# Substitutions in a nanobody designed against a *Lysinibacillus sphaericus* post-transcriptional regulator

The starting design is a 125-residue nanobody (VHH) modelled against a largely helical site on a post-transcriptional regulator from *Lysinibacillus sphaericus*. All structures and binding effects described here are computed, and none is measured.

Target sequence: MQYEQLFEKIRPAIDSKIAEFKYFRYDAITAEELWRYCVEKKWRKKKVEQLRLYEVIATIFSVITI

Starting design: QVQLVESGGGVVQPGRSLRLSCAASGSISEIVIMGWYRQAPGKQRELVASIIILDGRTNYADSVKGRFTISRDNSKNTMYLQMNSLKPEDTAVYYCYALIVETIYDGYEEVYNYWGQGTQVTVSS

Here is the predicted structure of the unmutated complex.
Amino acid sequence: MQYEQLFEKIRPAIDSKIAEFKYFRYDAITAEELWRYCVEKKWRKKKVEQLRLYEVIATIFSVITI
Amino acid sequence: QVQLVESGGGVVQPGRSLRLSCAASGSISEIVIMGWYRQAPGKQRELVASIIILDGRTNYADSVKGRFTISRDNSKNTMYLQMNSLKPEDTAVYYCYALIVETIYDGYEEVYNYWGQGTQVTVSS
């Protein structure tokens, strides 16, 4: 998994977003699916380690569909 | 650094209520997310509820929907979990947590996770 150390550090943000999807009956997603979507579709032409951490977290909370 | 101290756990009968408290101290202005996880024996730790500090958005596990409420006091140093209509399946150790983004210097940030020691909640006849 790309950027595994960052993924693990911000896991509570990911867990919160997955709970949002389940609570509102959106498509069920795994933590790995949400992360892969962000890496491949949201940040695809960027080096993720150059992003501000607030941007990474804000991107996670901005996801509506995968 | 952030320190988190939970209180309010105990043994209650099904259908009763408990309120958990989490007192935070230290660099609390840098907290991005606060919340509660729980872990029952033989199960993985699971998110119960969280608050996104920037916008006040709250999130809940589906299993506690409509029964639990997370909140913070005006000083922002204490977080609460109001647990109503408790069921035997809510029996677990409940952990307060905080996720911090700390600016070390311009353009460089670190993420820190802090956990309380946990408080036992037991729902039993």

Residues are numbered sequentially along each chain, without an antibody numbering scheme. In CDR1, V32 rests on target Y54 and I57, and I33 on target A13 and F61. In CDR2, I52 also meets F61, while S50 and R57 make polar contacts with target S16 and E20. CDR3 lays Y97, L99, V101 and V111 across target I10, P12, L53 and Y54, and its E109 and E110 form salt bridges with target R52 and K9. Framework residues reach target D15, K22 and Y23.

Each round makes one substitution in the running best, which is initially this design.

## Round 1: I52F

If the binder takes on I52F, its engagement with the target will likely be impaired. I52 in CDR2 packs against target F61. Phenylalanine could in principle pair with that ring, but the variant has no reliable pose, suggesting that the larger side chain does not fit. I52 stays.

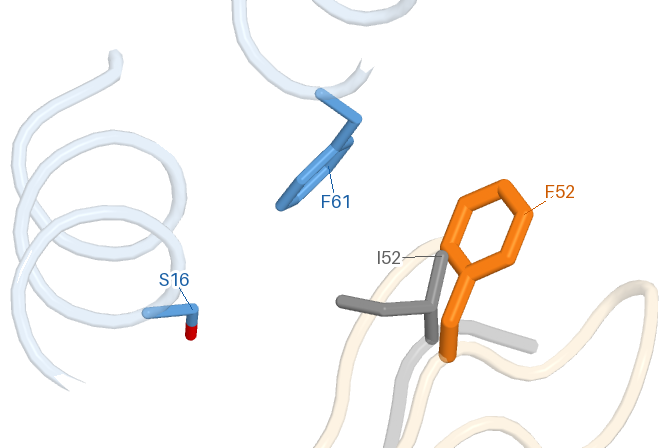
I52F laid onto the earlier design's pose near target S16 and F61, with the old side chain gray, the new one orange and target residues blue. Dashes in these pictures mark polar contacts in a single prediction; the discussion ignores those that don't recur across predictions.

## Round 2: E30D

Variant E30D is predicted to reach parity in affinity. The substitution shortens an acidic CDR1 side chain by one methylene group. Neither form makes a persistent contact with the target, which may explain the indifference. The starting design remains the running best.

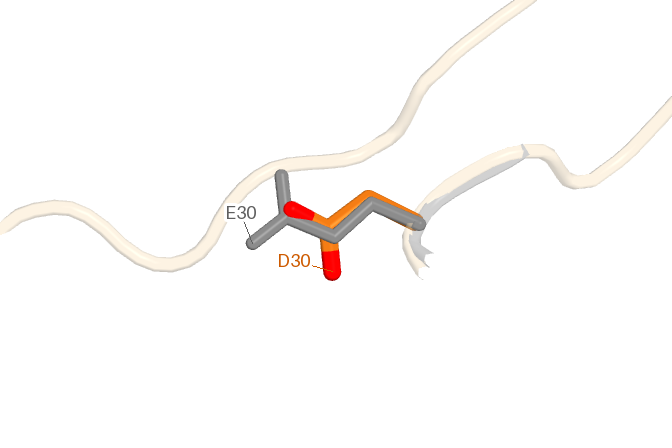
E30D, with no target residue close enough to be drawn.

## Round 3: D106S

Against the running best, D106S is equivalent in modelled binding. Serine removes a negative charge from CDR3, but neither it nor the aspartate engages the target consistently, so the charge appears to matter little here. The substitution is not carried forward.

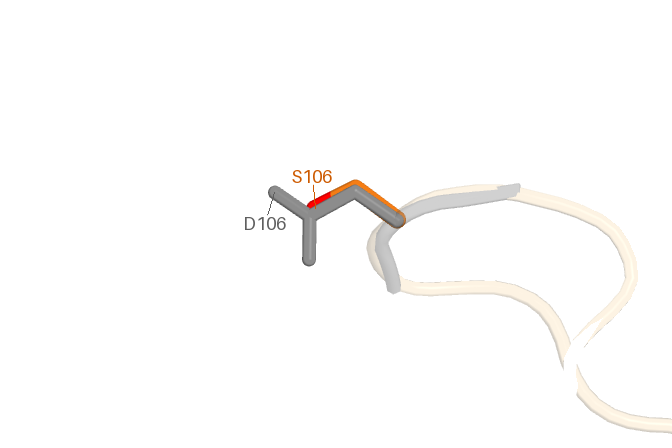
D106S, with no target residue within drawing range.

## Round 4: V111K

Predicted binding drops sharply given V111K. V111 in CDR3 nestles against target K9, I10 and L53, whereas the lysine variant cannot be placed with confidence. A long, charged side chain probably suits this nonpolar patch poorly, and K9 may repel it. V111 is retained.

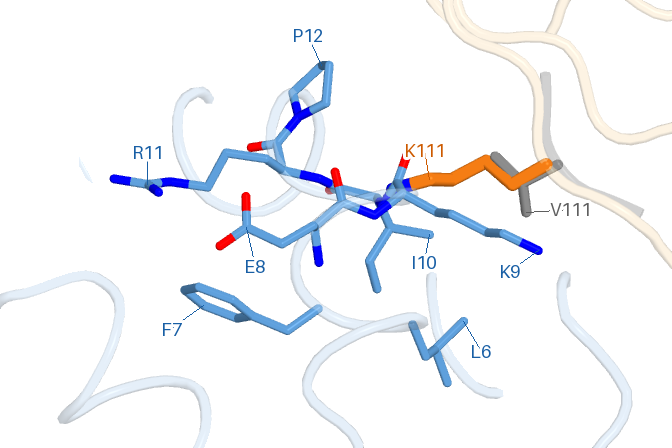
V111K superposed on the earlier design's pose, beside target residues L6 through P12.

## Round 5: R57Y

With R57Y, engagement will likely be severely impaired. R57 in CDR2 forms a salt bridge with target E20, although it also lies near the like charge of target K17. Tyrosine would remove both the attraction and the repulsion, and no dependable pose results. The salt bridge may be worth more than the repulsion costs, and R57 stays.

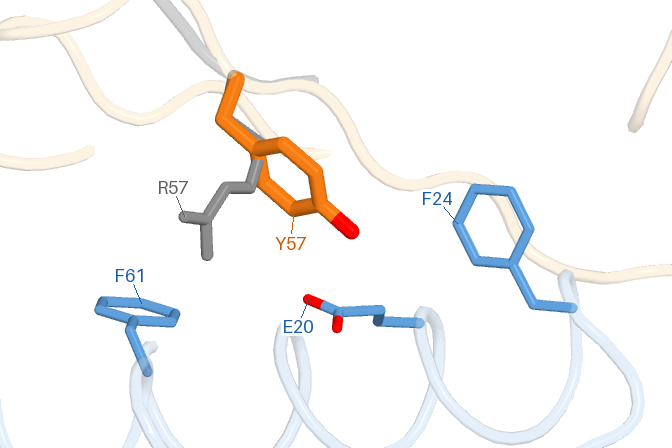
R57Y laid onto the earlier design's pose, with target E20, F24 and F61.

## Round 6: I33F

Variant I33F brings a large predicted gain in affinity. Both side chains at this CDR1 position pack against target A13 and F61. The broader ring plausibly fills more of the space beside the small alanine and offers F61 an aromatic partner.

The surrounding contacts shift too. Binder Y37 gives up its hydrogen bond to target D15, instead packing on target P12 and bonding to its backbone. Binder V32 gains contact with target L53, while binder L47 and N59 lose their packing on D15 and S16, respectively. The I33F variant becomes the running best.

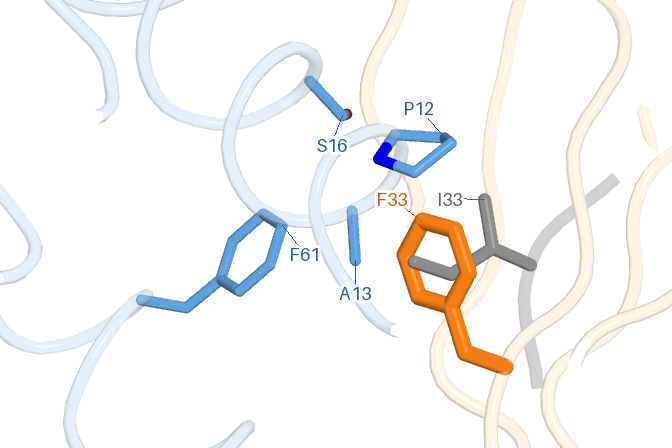
I33F with target P12, A13, S16 and F61.

## Round 7: I52F

Compared with the running best, which now carries F33, I52F is predicted to be much weaker. In this background binder I52 touches target I57 as well as F61, and phenylalanine again leaves the pose uncertain. Crowding is a plausible cause, especially with binder F33 also against F61. I52 is kept.

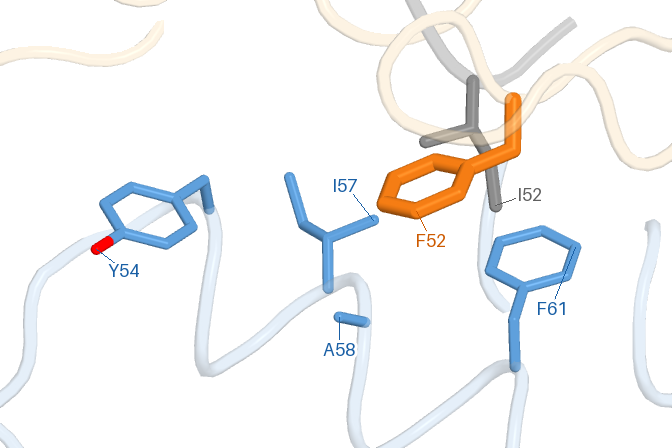
I52F with target Y54, I57, A58 and F61.

## Round 8: E30D

Given E30D in the F33 background, modelled binding falls steeply. Binder E30 now grazes target R52, while the shorter aspartate has no lasting contact. Binder V32, I52 and R57 lose their packing on target L53, I57 and F61, respectively, although binder F33, N59 and L99 gain contacts with S16, E20 and I57.

So faint an interaction with R52 does not readily explain so large a loss. E30 stays, and the contrast with round 2 shows that a substitution's effect can depend on its background.

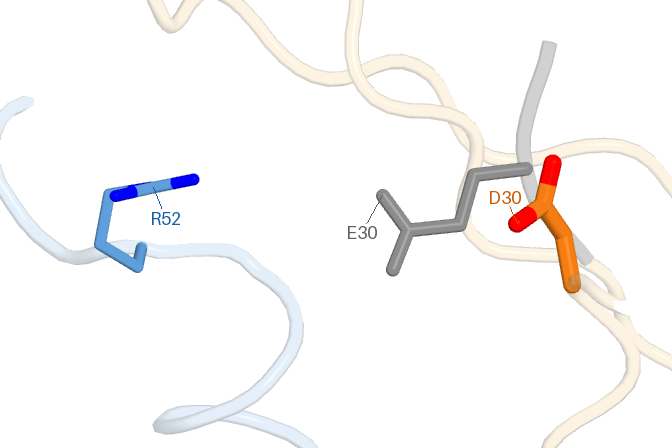
E30D beside target R52.

## Round 9: Y97F

If the binder takes on Y97F, its engagement will likely be enhanced. Y97 in CDR3 packs on target P12 and hydrogen-bonds to the backbone of target K9. Phenylalanine keeps the ring against the proline but lacks the hydroxyl, and binder N113 picks up a hydrogen bond to the K9 backbone. Removing the hydroxyl may leave that backbone free for a better-placed partner. The running best now carries I33F and Y97F.

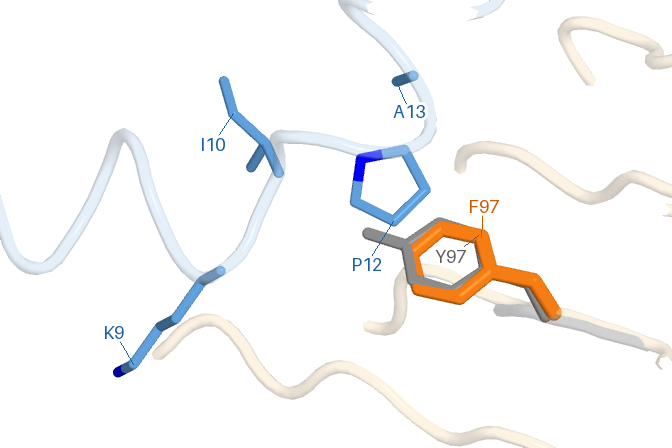
Y97F with target K9, I10, P12 and A13.

## Round 10: S50G

Variant S50G gives a large predicted loss of affinity. S50 in CDR2 hydrogen-bonds to target S16, and with glycine the model finds no convincing placement. Glycine removes the hydroxyl and makes the backbone more flexible, either of which could be responsible. S50 is retained.

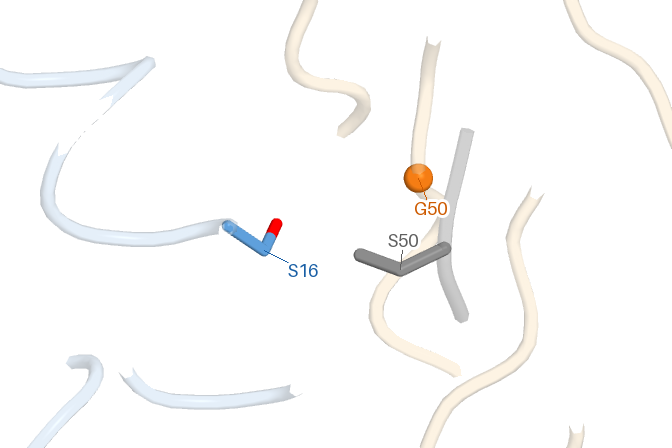
S50G beside target S16.

## Round 11: F97L

Relative to the running best, F97L is far weaker in computed binding. Leucine still touches target P12, and binder V111 gains contact with target I10. However, V111 loses its backbone hydrogen bond to K9, and binder V32 and L99 come away from target Y54 and L53. A flat ring probably seats against the proline better than a branched chain and helps position its neighbors. F97 stays.

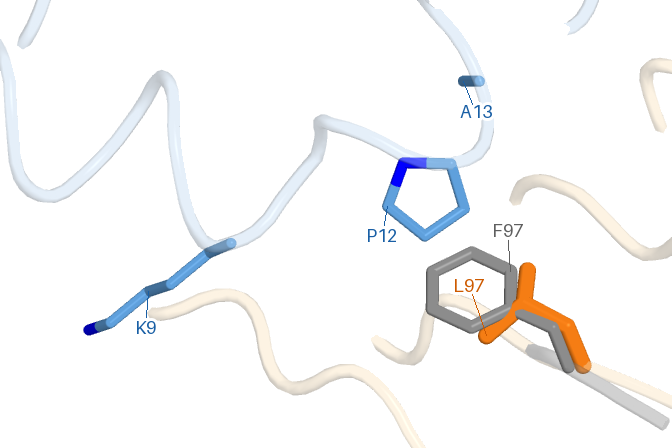
F97L with target K9, P12 and A13.

## Round 12: V32F

Binding is expected to drop markedly given V32F. V32 in CDR1 sits against target L53 and Y54, and the phenylalanine variant has no trustworthy pose. The ring is nonpolar like valine but may need more room than these residues leave. The running best is unchanged.

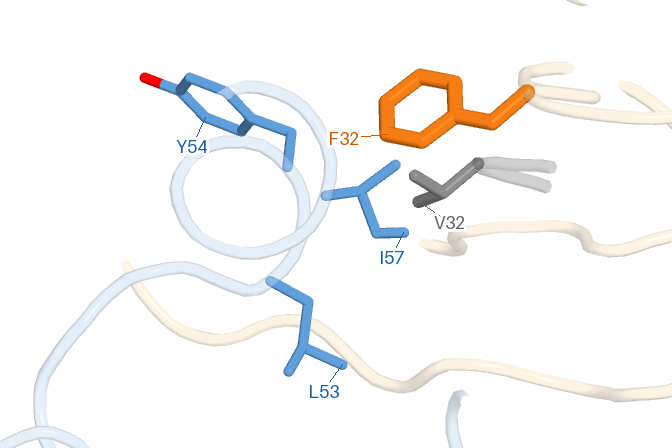
V32F with target L53, Y54 and I57.

## Round 13: F97W

With F97W, the binder's engagement will likely be greatly impaired. Tryptophan keeps an aromatic face where F97 meets target P12, yet the variant cannot be positioned reliably. Its double ring is probably too large. Together with tyrosine and leucine, this points to a preference for a single ring without a hydroxyl, and F97 is kept.

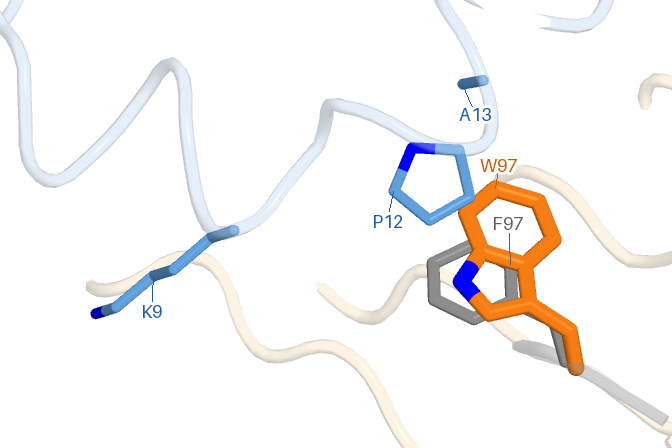
F97W superposed on the earlier design's pose, with target K9, P12 and A13.

## Round 14: F33L

For variant F33L, the prediction is a large loss of affinity. Leucine keeps the contacts of binder F33 with target A13 and F61 and adds P12 and S16, so touching more residues is not enough.

Binder Y37 trades its hydrogen bond to the P12 backbone for one to D15, and binder L47 returns to D15, as in the starting design. Binder V32 and I52 lose target L53 and I57, while binder N59 gains E20. The ring at position 33 therefore seems to seat the whole binder in a way that neither leucine nor isoleucine does. F33 stays.

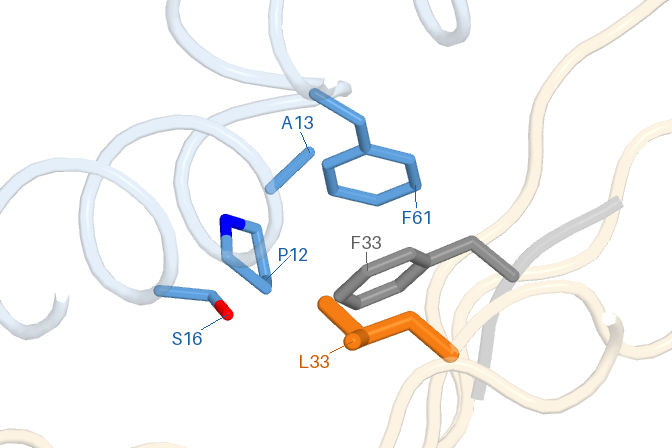
F33L with target P12, A13, S16 and F61.

## Round 15: I52L

Set against the running best, I52L is weaker in predicted binding. Leucine retains the contact of binder I52 with target F61 but misses I57. Binder L99 also loses target L53, while binder F33 gains S16. Because the two side chains are isomers, shape appears to matter here as well as size. I52 is retained.

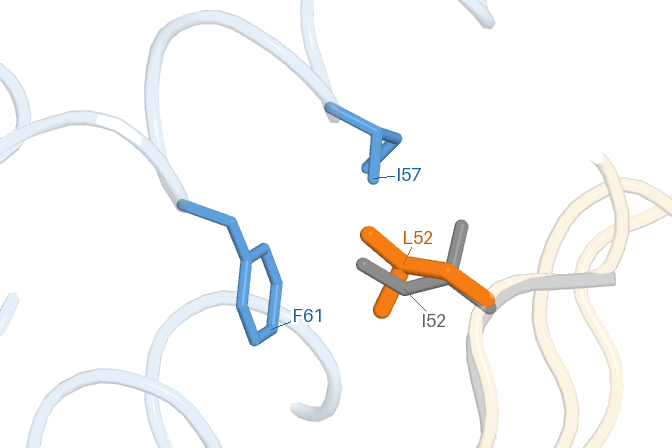
I52L with target I57 and F61.

## Round 16: N113Y

Modelled binding drops heavily given N113Y. N113 in CDR3 packs against target K9 and hydrogen-bonds to its backbone, whereas the tyrosine variant has no well-defined pose. Tyrosine's polar group sits at the far end of a bulky ring and probably cannot replace the compact amide. N113 stays.

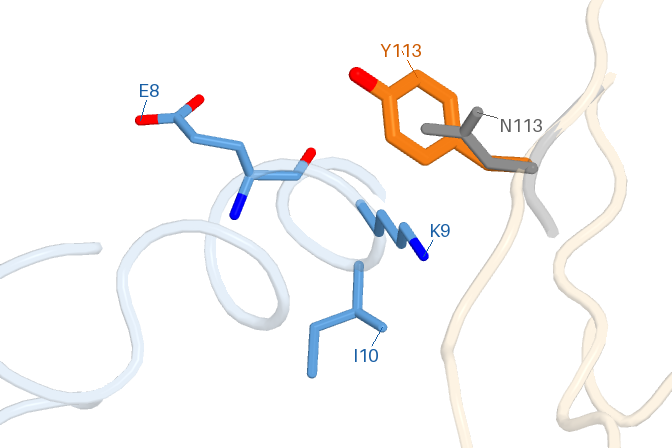
N113Y laid onto the earlier design's pose, with target E8, K9 and I10.

## Round 17: E109D

If the binder takes on E109D, its engagement will likely be strongly impaired. Like the glutamate, aspartate at this CDR3 position packs and forms a salt bridge with target R52 and hydrogen-bonds to the backbone of target L53. It also packs on L53.

Elsewhere, binder I52 and L99 lose target I57 and L53, and binder F33 gains S16. The shorter side chain may keep its polar bonds only by pulling the binder out of position, though the contacts do not fully account for the size of the loss. E109 is kept.

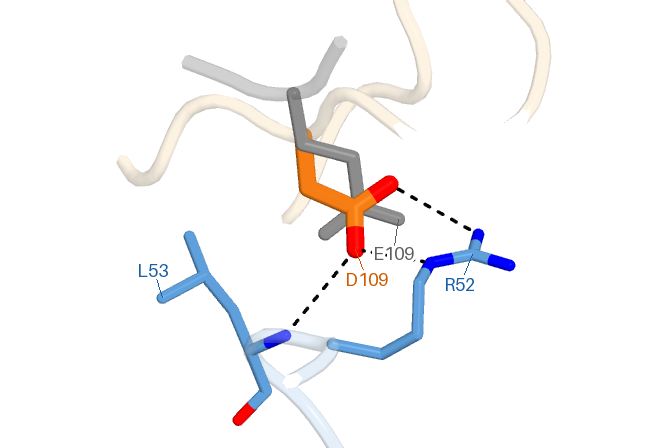
E109D with target R52 and L53.

## Round 18: V32T

Variant V32T shows a large computed loss of affinity. Threonine is close to valine in shape but would bring a hydroxyl to where binder V32 meets target L53 and Y54, and no credible pose emerges. Taken with V32F, this suggests that the position needs a side chain both small and nonpolar. V32 stays.

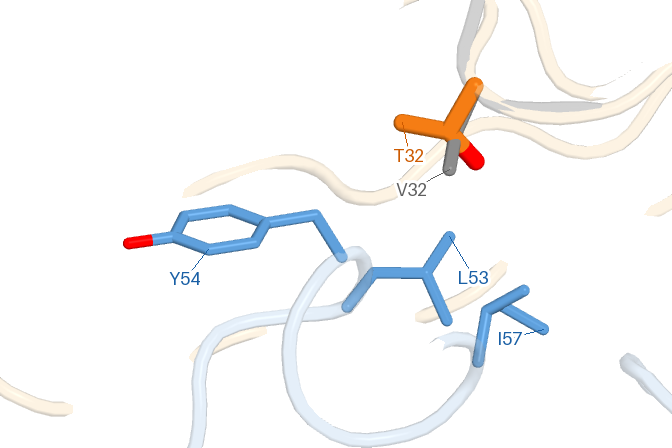
V32T superposed on the earlier design's pose, with target L53, Y54 and I57.

## The resulting design

The best design overall carries I33F and Y97F. It is predicted to bind far better than the starting design, with moderate confidence in the modelled interface.

Final design: QVQLVESGGGVVQPGRSLRLSCAASGSISEIVFMGWYRQAPGKQRELVASIIILDGRTNYADSVKGRFTISRDNSKNTMYLQMNSLKPEDTAVYYCFALIVETIYDGYEEVYNYWGQGTQVTVSS

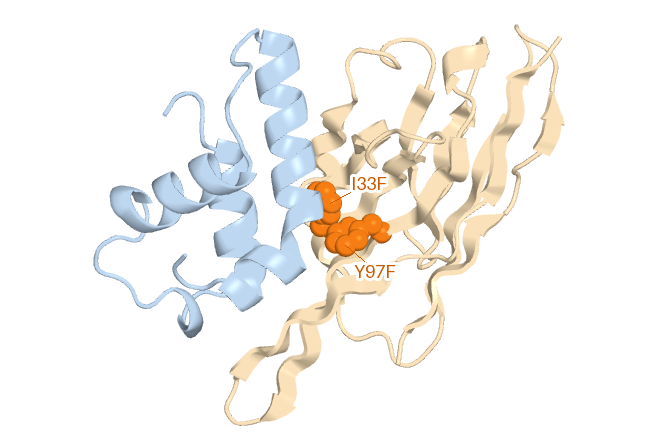
The whole final complex, with the target pale blue, the binder pale orange and the substituted side chains F33 and F97 as orange spheres.

## What the target wants from a binder

The predictions favor closely fitted nonpolar side chains over target P12, A13, L53, Y54, I57 and F61. Phenylalanine is preferred at binder position 33, against A13 and F61, and at position 97, against P12. Among the residues tried, valine suits position 32, against L53 and Y54, and position 111, against L6, K9 and L53. Isoleucine suits position 52, against I57 and F61. Binder L99 and V101 also cover L53 but are untested.

Around this packing, the predictions favor polar groups with the right reach: binder S50 for target S16, R57 for E20, E109 for R52 and the L53 backbone, and N113 for the K9 backbone. The salt bridge from binder E110 to K9 persists, though its contribution is untested.

They disfavor aromatic bulk at binder positions 32, 52, 57 and 113, a hydroxyl at 32 or 97, tryptophan at 97, lysine at 111, glycine at 50, and leucine at 33, 52 or 97. Shortening glutamate to aspartate is predicted to be costly at 109 and, once F33 is present, at 30. Only position 106 appears tolerant throughout its testing, and that rests on a single substitution in the starting design.